# Designing a helical minibinder against a structural protein

## The starting complex

The starting design was an 80-residue, three-helix minibinder directed at a structural protein, possibly a single domain of it. All structures and binding effects described here were predicted by computer, and none was measured experimentally.

Target sequence: MTNTRLAEVYDGFLGKISDYTLLSNTITDMDINEELFSYFKSARAKFFKCRQSLKTVILVDEENEEYDSFEVELTDYEIEILVSLMLVEYTKPFLMSTEVIKQSLSDKDFKIYSQANQLRELRLLAKELKKEANKMISTYTYQKLDKENYK

Starting binder sequence: SSEEEKEEIADLKELLRAFAKIAQPLADQVRDKNPELAEYIEYRVDYFESKAESDDLDVLYAAVNRFLPVLYYIVVRMQQ

Structure prediction before any mutation:
């Protein structure tokens, strides 16, 4: 039994980004690896119904390399919820930037920009990702009795 | 067709120049607290103004498609 590494959540998140064509076709100038902890902190805050601690610590492996670890072994479902919540956080800056541009561009310029960047499809995807994450949290809550019996 | 293409090129050039006009004040706003972000924004202002000089639709659309990633970066960095 080994405590879950934070990198396992990061790998799940990055894999999902590559699976969504709309997200994987968007290349930001930032190094997404530098923002992973920020997305995770926001996702962790929104998963307040998690039955296990989501606190992380820095540990050292057998090769003297530092890594981030949870203090417990998370279930696969808890990891998937964190991944889904990180996806929601990843989409928020796209939505925020759209609001800035909408206020700053003429209606004609905004229409051209929106069509060229598939903003309608991106907004719909962000809504679906949020709905899915909330559904997973609700399912998790209902599975409490079964999980306690499973232990 | 040729007249429609000329209008499309002109519209995209205007859009790219509008991007630069929107972004430059953001560089000015952040320069004191985050000079590296201000330099990035000014680099991108120059990028959009440069691409607006092209008459190639592929070049213009590629540049227009760049604005969302640029804004994403600015939004994320301004929150830090």
């Amino acid at each position: 039994m080994t405590n879950t590494r934070l990198a396992e959540v990061y790998d799940g998140f990055l894999g999902k980004i590559s699976d969504y064509t709309l997200l994987s076709n968007t290349i930001t100038d930032m190094d997404i690896n530098e923002e992973l902890f920020s997305y995770f902190k926001s996702a962790r805050a929104k998963f307040f119904k998690c039955r296990q601690s989501l606190k992380t610590v820095i540990l050292v492996d057998e090769e003297n390399e530092e890594y981030d670890s949870f203090e417990v072994e998370l279930t696969d479902y808890e990891i998937e919820i964190l991944v889904s919540l990180m996806l929601v956080e990843y989409t928020k800056p796209f939505l925020m930037s759209t609001e800035v541009i909408k206020q700053s561009l003429s209606d004609k310029d905004f229409k051209i920009y929106s069509q060229a960047n598939q903003l309608r499809e991106l907004r719909l995807l962000a809504k679906e990702l949020k709905k899915e994450a909330n559904k997973m949290i609700s399912t998790y809550t209902y599975q409490k009795l079964d999980k306690e019996n499973y232990k | 067709s040729s007249e429609e293409e000329k209008e499309e090129i002109a519209d995209l050039k205007e859009l790219l120049r509008a991007f630069a006009k929107i972004a430059q004040p953001l560089a000015d706003q952040v320069r004191d607290k985050n000079p590296e972000l201000a330099e990035y924004i000014e680099y991108r202002v120059d990028y959009f103004e440069s691409k607006a000089e092209s008459d190639d639709l592929d070049v213009l659309y590629a540049a227009v498609n760049r604005f969302l990633p640029v804004l994403y970066y600015i939004v994320v960095r301004m929150q830090q």

Binder helix 3 lay across a largely hydrophobic target surface that included Met30, Pro93 and Phe94. Helix 1 covered the target stretch from Ile101 to Tyr113, while helix 2 made polar contacts with target Asp29.

## The central surface and the Tyr113 patch

The first design put leucine in place of Tyr72 on helix 3, and predicted affinity was far lower. The tyrosine had rested against target Met30, Tyr90, Pro93 and Phe94, hydrogen bonding to Tyr39 and the Tyr90 backbone. Leucine has neither ring nor hydroxyl, which may explain why no reliable binding arrangement emerged.

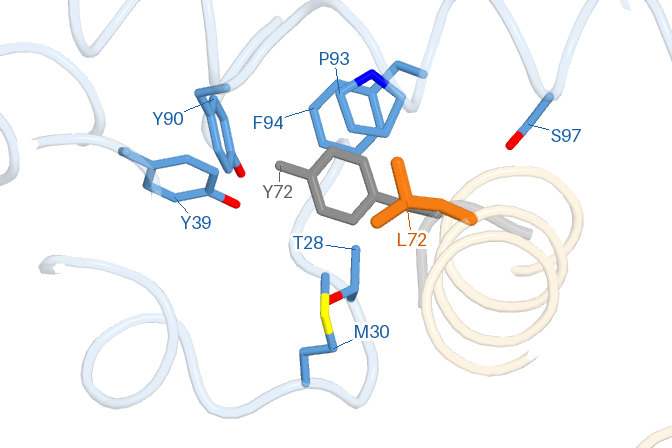
Leucine (orange) in place of Tyr72 (gray), with target residues including Tyr39, Tyr90 and Phe94 (blue). Each close-up shows one of several predicted models, with close polar atoms joined by dashes; some don't hold up in repeat predictions, and the text doesn't count them.

With leucine in place of Phe19 on helix 1, predicted affinity was higher. Phenylalanine had made no consistent target contact, whereas leucine met target Leu105 and Tyr113, suggesting that the smaller, branched side chain fitted this patch better. Nearby contacts also shifted, and this design became the current lead.

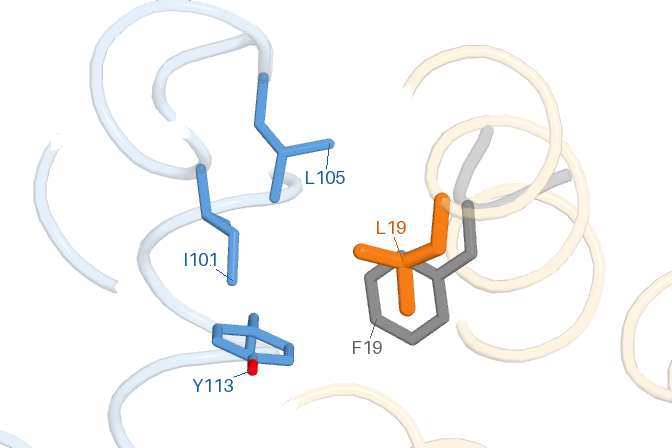
Leucine in place of Phe19, beside target Ile101, Leu105 and Tyr113.

Combining tyrosine in place of Arg44, tryptophan in place of Tyr61 and isoleucine in place of Gln79 left predicted affinity about the same. Helix 2 lost a salt bridge to target Asp29, while on helix 3 the tryptophan reached target Ile112 and the isoleucine settled against Met96. These effects may have cancelled, and the changes were not kept.

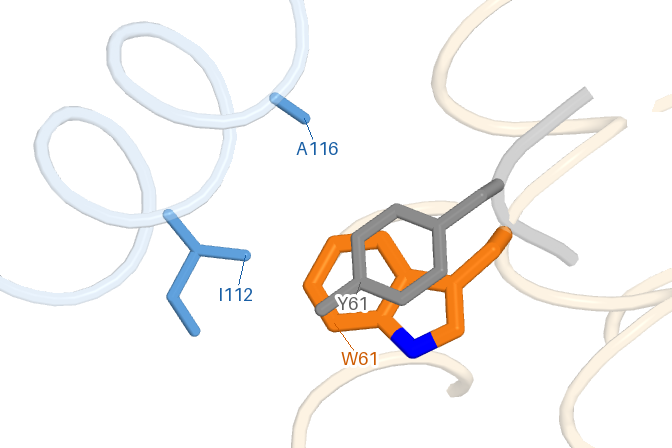
Tryptophan in place of Tyr61, beside target Ile112 and Ala116.

Asparagine in place of Val64 on helix 3 gave higher predicted affinity. It still touched target Tyr113, and its amide added a hydrogen bond to target Asn117, the likely source of the gain. Asn64 joined Leu19 in the current lead.

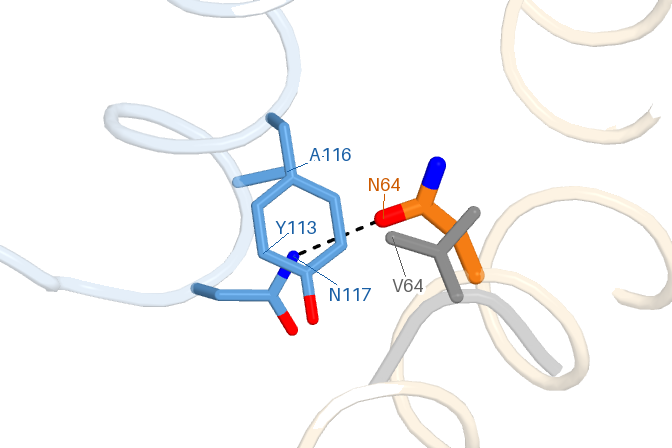
Asparagine in place of Val64, near target Tyr113, Ala116 and Asn117.

## Helix 3 and the periphery

A design with threonine in place of Ala18, alanine in place of Val70 and asparagine in place of Leu71 had much lower predicted affinity. Positions 18 and 70 only grazed the target before and after. Asn71 hydrogen bonded to target Ser97 but gave up leucine's packing against Val100 and Ile101, a plausible cost that was not tested separately.

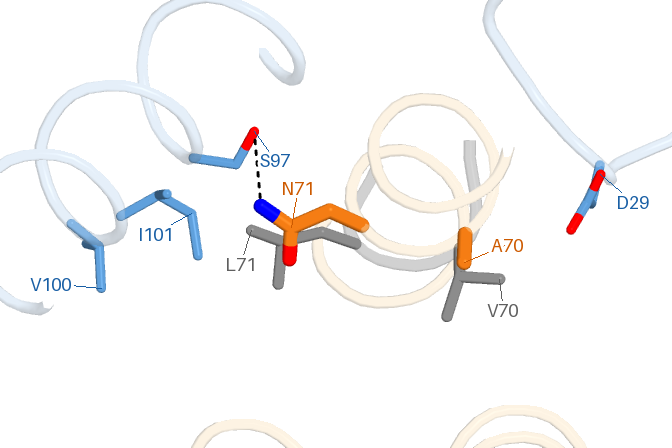
Asparagine in place of Leu71 and alanine in place of Val70, with target Asp29, Ser97, Val100 and Ile101.

Glutamate in place of Ser50 made little difference to predicted affinity and was not retained. Neither residue at this helix 2 position engaged the target consistently.

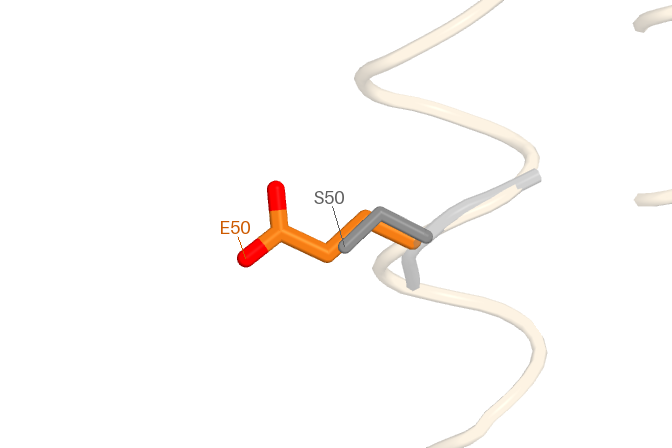
Glutamate in place of Ser50, with no target residue near enough to show.

The next design carried glycine in place of Pro25, leucine in place of Glu49 and valine in place of Asn64, and its predicted affinity was higher. Positions 25 and 49, on helices 1 and 2, had no lasting target contact in either form. The restored Val64 touched target Tyr113 and made a backbone hydrogen bond to Asn117, while binder Asp11, Ile22 and Asn65 gained contacts with target Lys108, Ile101 and Ala116, respectively. Because asparagine had earlier outperformed valine, the other changes may have helped indirectly, though neither was isolated. All three passed into the current lead.

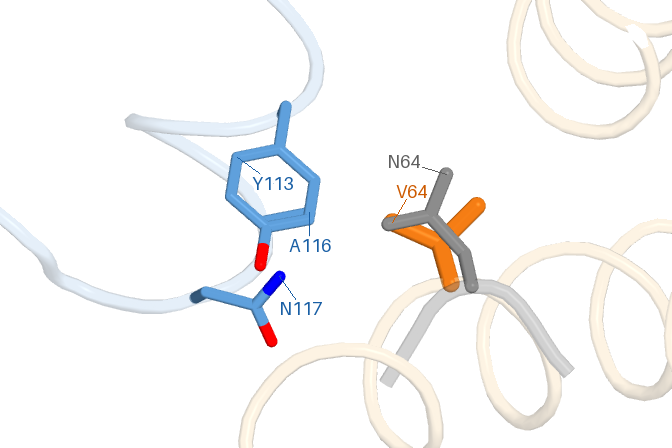
Valine in place of Asn64, near target Tyr113, Ala116 and Asn117.

## The surface around target Ile101

Tyrosine in place of Leu71 lowered predicted affinity sharply. Leucine had lain against target Ser97 and Ile101, but tyrosine kept only the latter contact. The binder shifted, and its Tyr40 and Arg44 lost their bonds to target Asp29 as its Tyr47 and Lys51 took over. The ring was probably too bulky for the site.

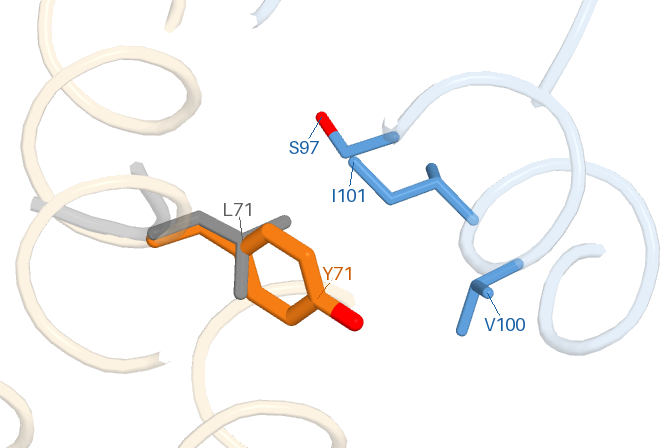
Tyrosine in place of Leu71, near target Ser97, Val100 and Ile101, with the earlier binder overlaid on the new pose.

When phenylalanine returned in place of Leu19, predicted affinity was far lower. Leucine had contacted target Leu105 and Tyr113, whereas this design could not be placed with confidence. The result agreed with the earlier preference for leucine, and its greater size suggested that the surrounding sequence mattered.

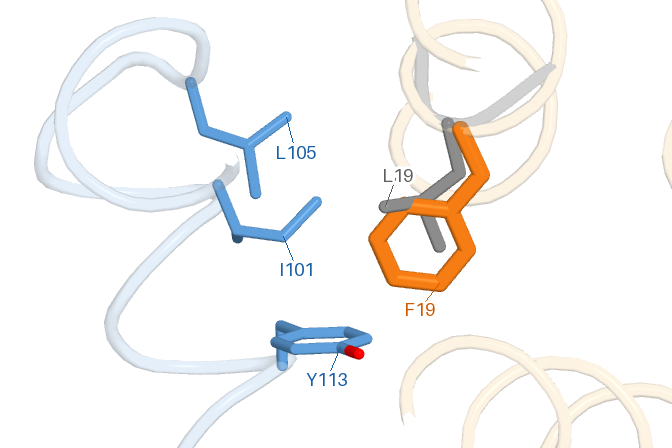
Phenylalanine in place of Leu19, overlaid on the earlier pose beside target Ile101, Leu105 and Tyr113.

With glutamine in place of Leu71, predicted affinity was essentially unchanged. Packing against target Ile101 gave way to hydrogen bonds with Ser97, Thr98 and Tyr113. A polar group can offset the cost of burial by finding partners, and glutamine apparently reached some that the shorter asparagine had missed. The current lead kept leucine.

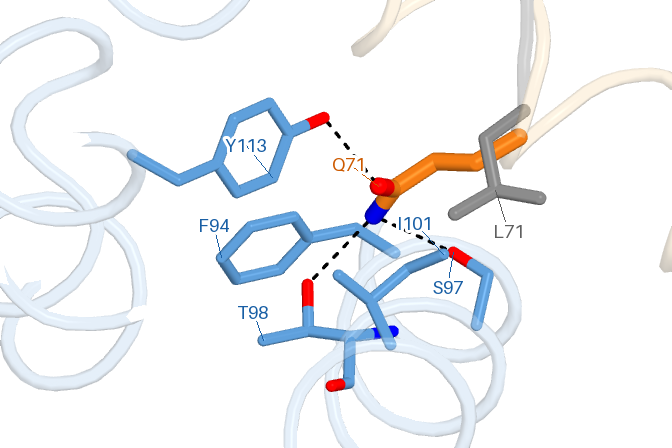
Glutamine in place of Leu71, among target Ser97, Thr98, Ile101 and Tyr113.

## The pocket beside target Pro93 and Phe94

Leucine in place of Tyr72, now made in the current lead, again gave far lower predicted affinity. It touched target Ile27, Pro93 and Phe94 but no longer reached Thr28, Met30 or Tyr90, and the tyrosine's hydrogen bonds were gone. Hydrophobicity alone appeared insufficient here.

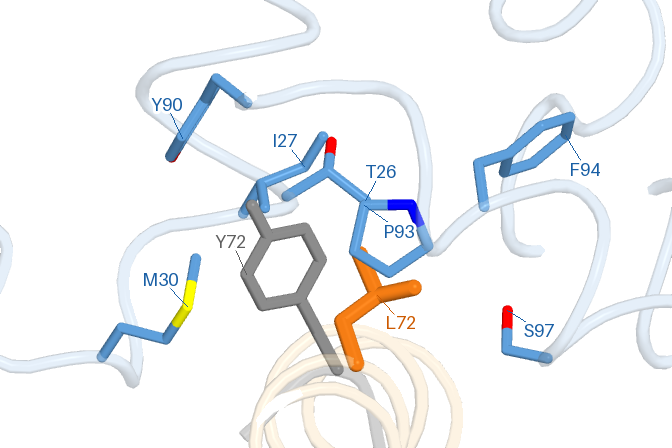
Leucine in place of Tyr72, with target Ile27, Met30, Tyr90, Pro93 and Phe94.

Together, threonine in place of Leu15, valine in place of Leu68 and valine in place of Tyr72 lowered predicted affinity greatly. On helix 1, Thr15 hydrogen bonded to target Asp109 but lost Leu105 and Tyr113. Val68 retained target Phe94 and Asn117, while Val72 lacked the tyrosine's hydrogen bonds and much of its packing. Removing that ring could have sufficed, but the individual effects were not separated.

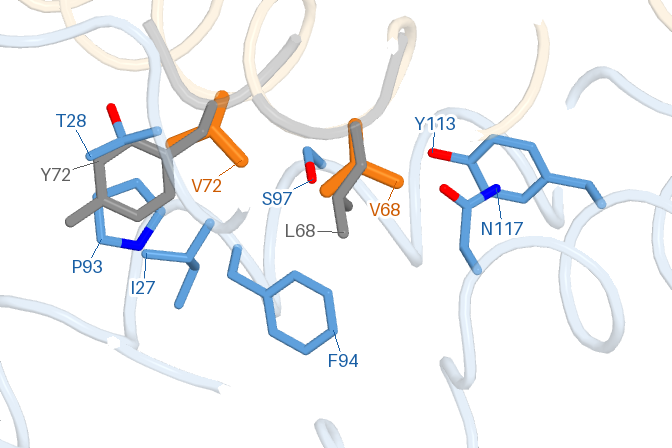
Valine in place of both Tyr72 and Leu68, near target Pro93, Phe94, Tyr113 and Asn117.

For serine in place of Tyr72, predicted affinity was much lower. Serine formed hydrogen bonds to target Ser97 and the Pro93 backbone, yet its packing was confined to Pro93 and Phe94. A hydroxyl without the ring's reach and bulk seemed unable to serve this pocket.

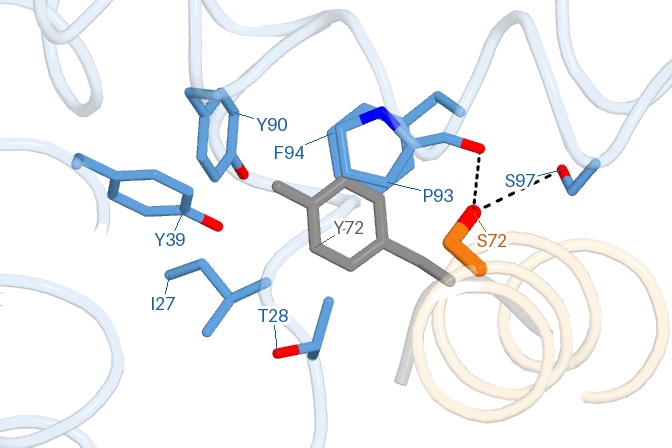
Serine in place of Tyr72, with target Tyr39, Tyr90, Pro93, Phe94 and Ser97.

## The target's Asp29 loop and neighbouring helices

Isoleucine in place of Val70 left predicted affinity roughly level. The longer helix 3 side chain made fuller contact with target Asp29, but a nonpolar group probably gains little beside a carboxylate. Valine stayed.

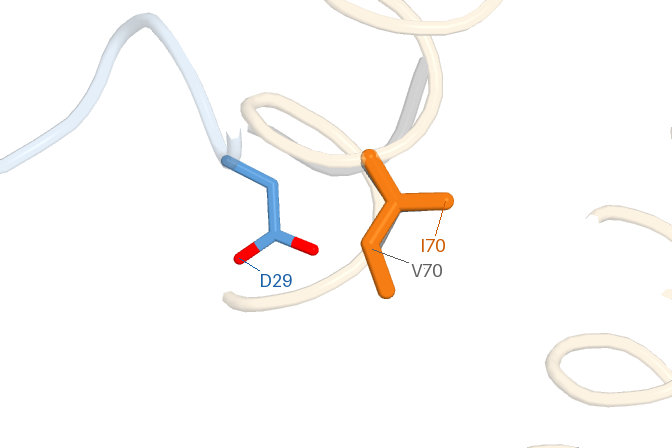
Isoleucine in place of Val70, beside target Asp29.

With aspartate in place of Asn65, alanine in place of Leu68 and aspartate in place of Pro69, predicted affinity was far lower, and no dependable pose was found. Asn65 had hydrogen bonded to target Ala116 and Asn117, Leu68 had touched target Phe94 and Asn117, and Pro69 had nestled against the target loop from Thr26 to Asp29. Lost packing and added negative charge near that loop's aspartate could both have contributed.

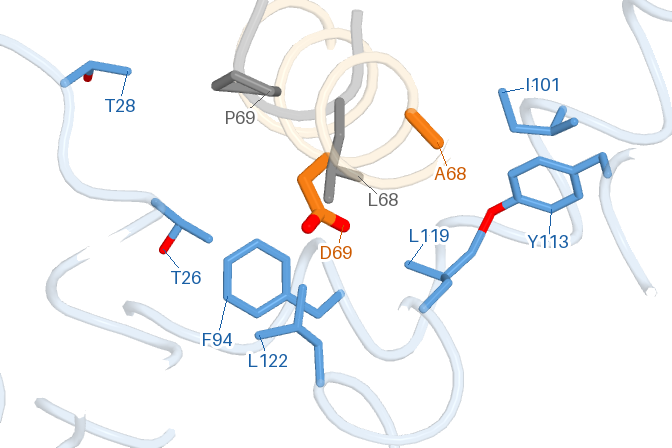
Alanine in place of Leu68 and aspartate in place of Pro69, near target Thr26, Thr28, Phe94 and Tyr113.

Glutamate in place of Gln79, at the end of helix 3, produced much lower predicted affinity. Glutamine had leaned on target Met96, which glutamate scarcely reached, and binder Pro69 lost its contacts with target Asp29. A charge may have been unfavorable beside methionine, although the contacts did not fully explain so large a drop.

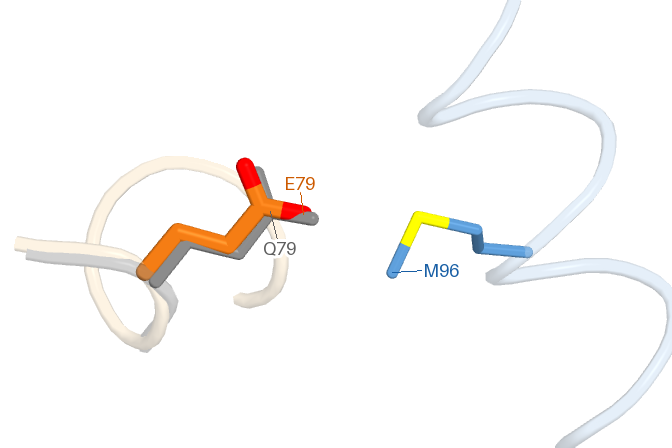
Glutamate in place of Gln79, beside target Met96.

A design combining methionine in place of Leu15, valine in place of Ile22 and asparagine in place of Leu68 had lower predicted affinity. Both helix 1 positions lost target Leu105, and Val22 also lost Ile101. Asn68 hydrogen bonded to the target Thr26 backbone but no longer met Phe94. Reduced hydrophobic packing was the likely shared cause.

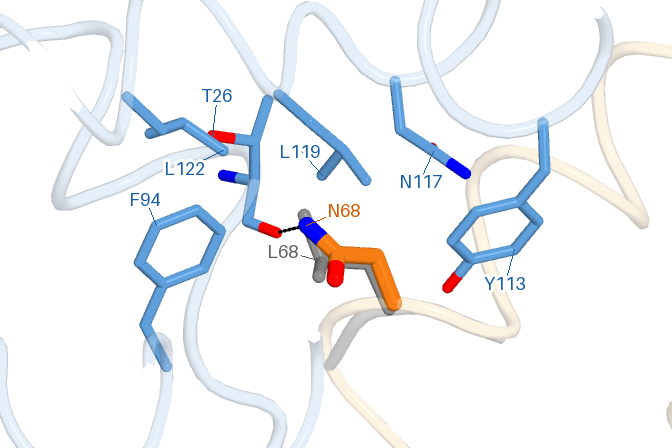
Asparagine in place of Leu68, near target Thr26, Phe94, Tyr113 and Asn117.

## The interface as a whole

The best design carried leucine in place of Phe19, glycine in place of Pro25 and leucine in place of Glu49, with position 64 back at valine. Its predicted affinity was far higher than the starting design's, and its interface was modelled with confidence.

Final binder sequence: SSEEEKEEIADLKELLRALAKIAQGLADQVRDKNPELAEYIEYRVDYFLSKAESDDLDVLYAAVNRFLPVLYYIVVRMQQ

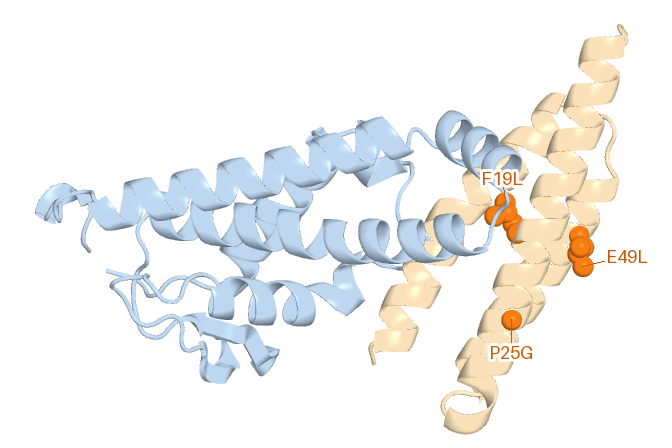
The final complex, with the target pale blue, the binder pale orange and side chains that differ from the start as orange spheres.

The predictions favored a binder anchored by helix 3, with Tyr72 filling the pocket at target Pro93 and Phe94 and hydrogen bonding to Tyr39 and Tyr90. Binder position 71 suited a medium-sized residue, either leucine for packing or glutamine for hydrogen bonds, and position 79 suited an uncharged one. On helix 1, leucine was preferred at position 19, against target Leu105 and Tyr113. Combined changes gave weaker support for keeping binder Leu15, Ile22, Leu68 and Pro69 for packing and Asn65 for hydrogen bonding. The predictions argued against smaller, nonaromatic residues at binder position 72, aromatic rings at 19 and 71, and negative charge at 79 or, less certainly, near target Asp29.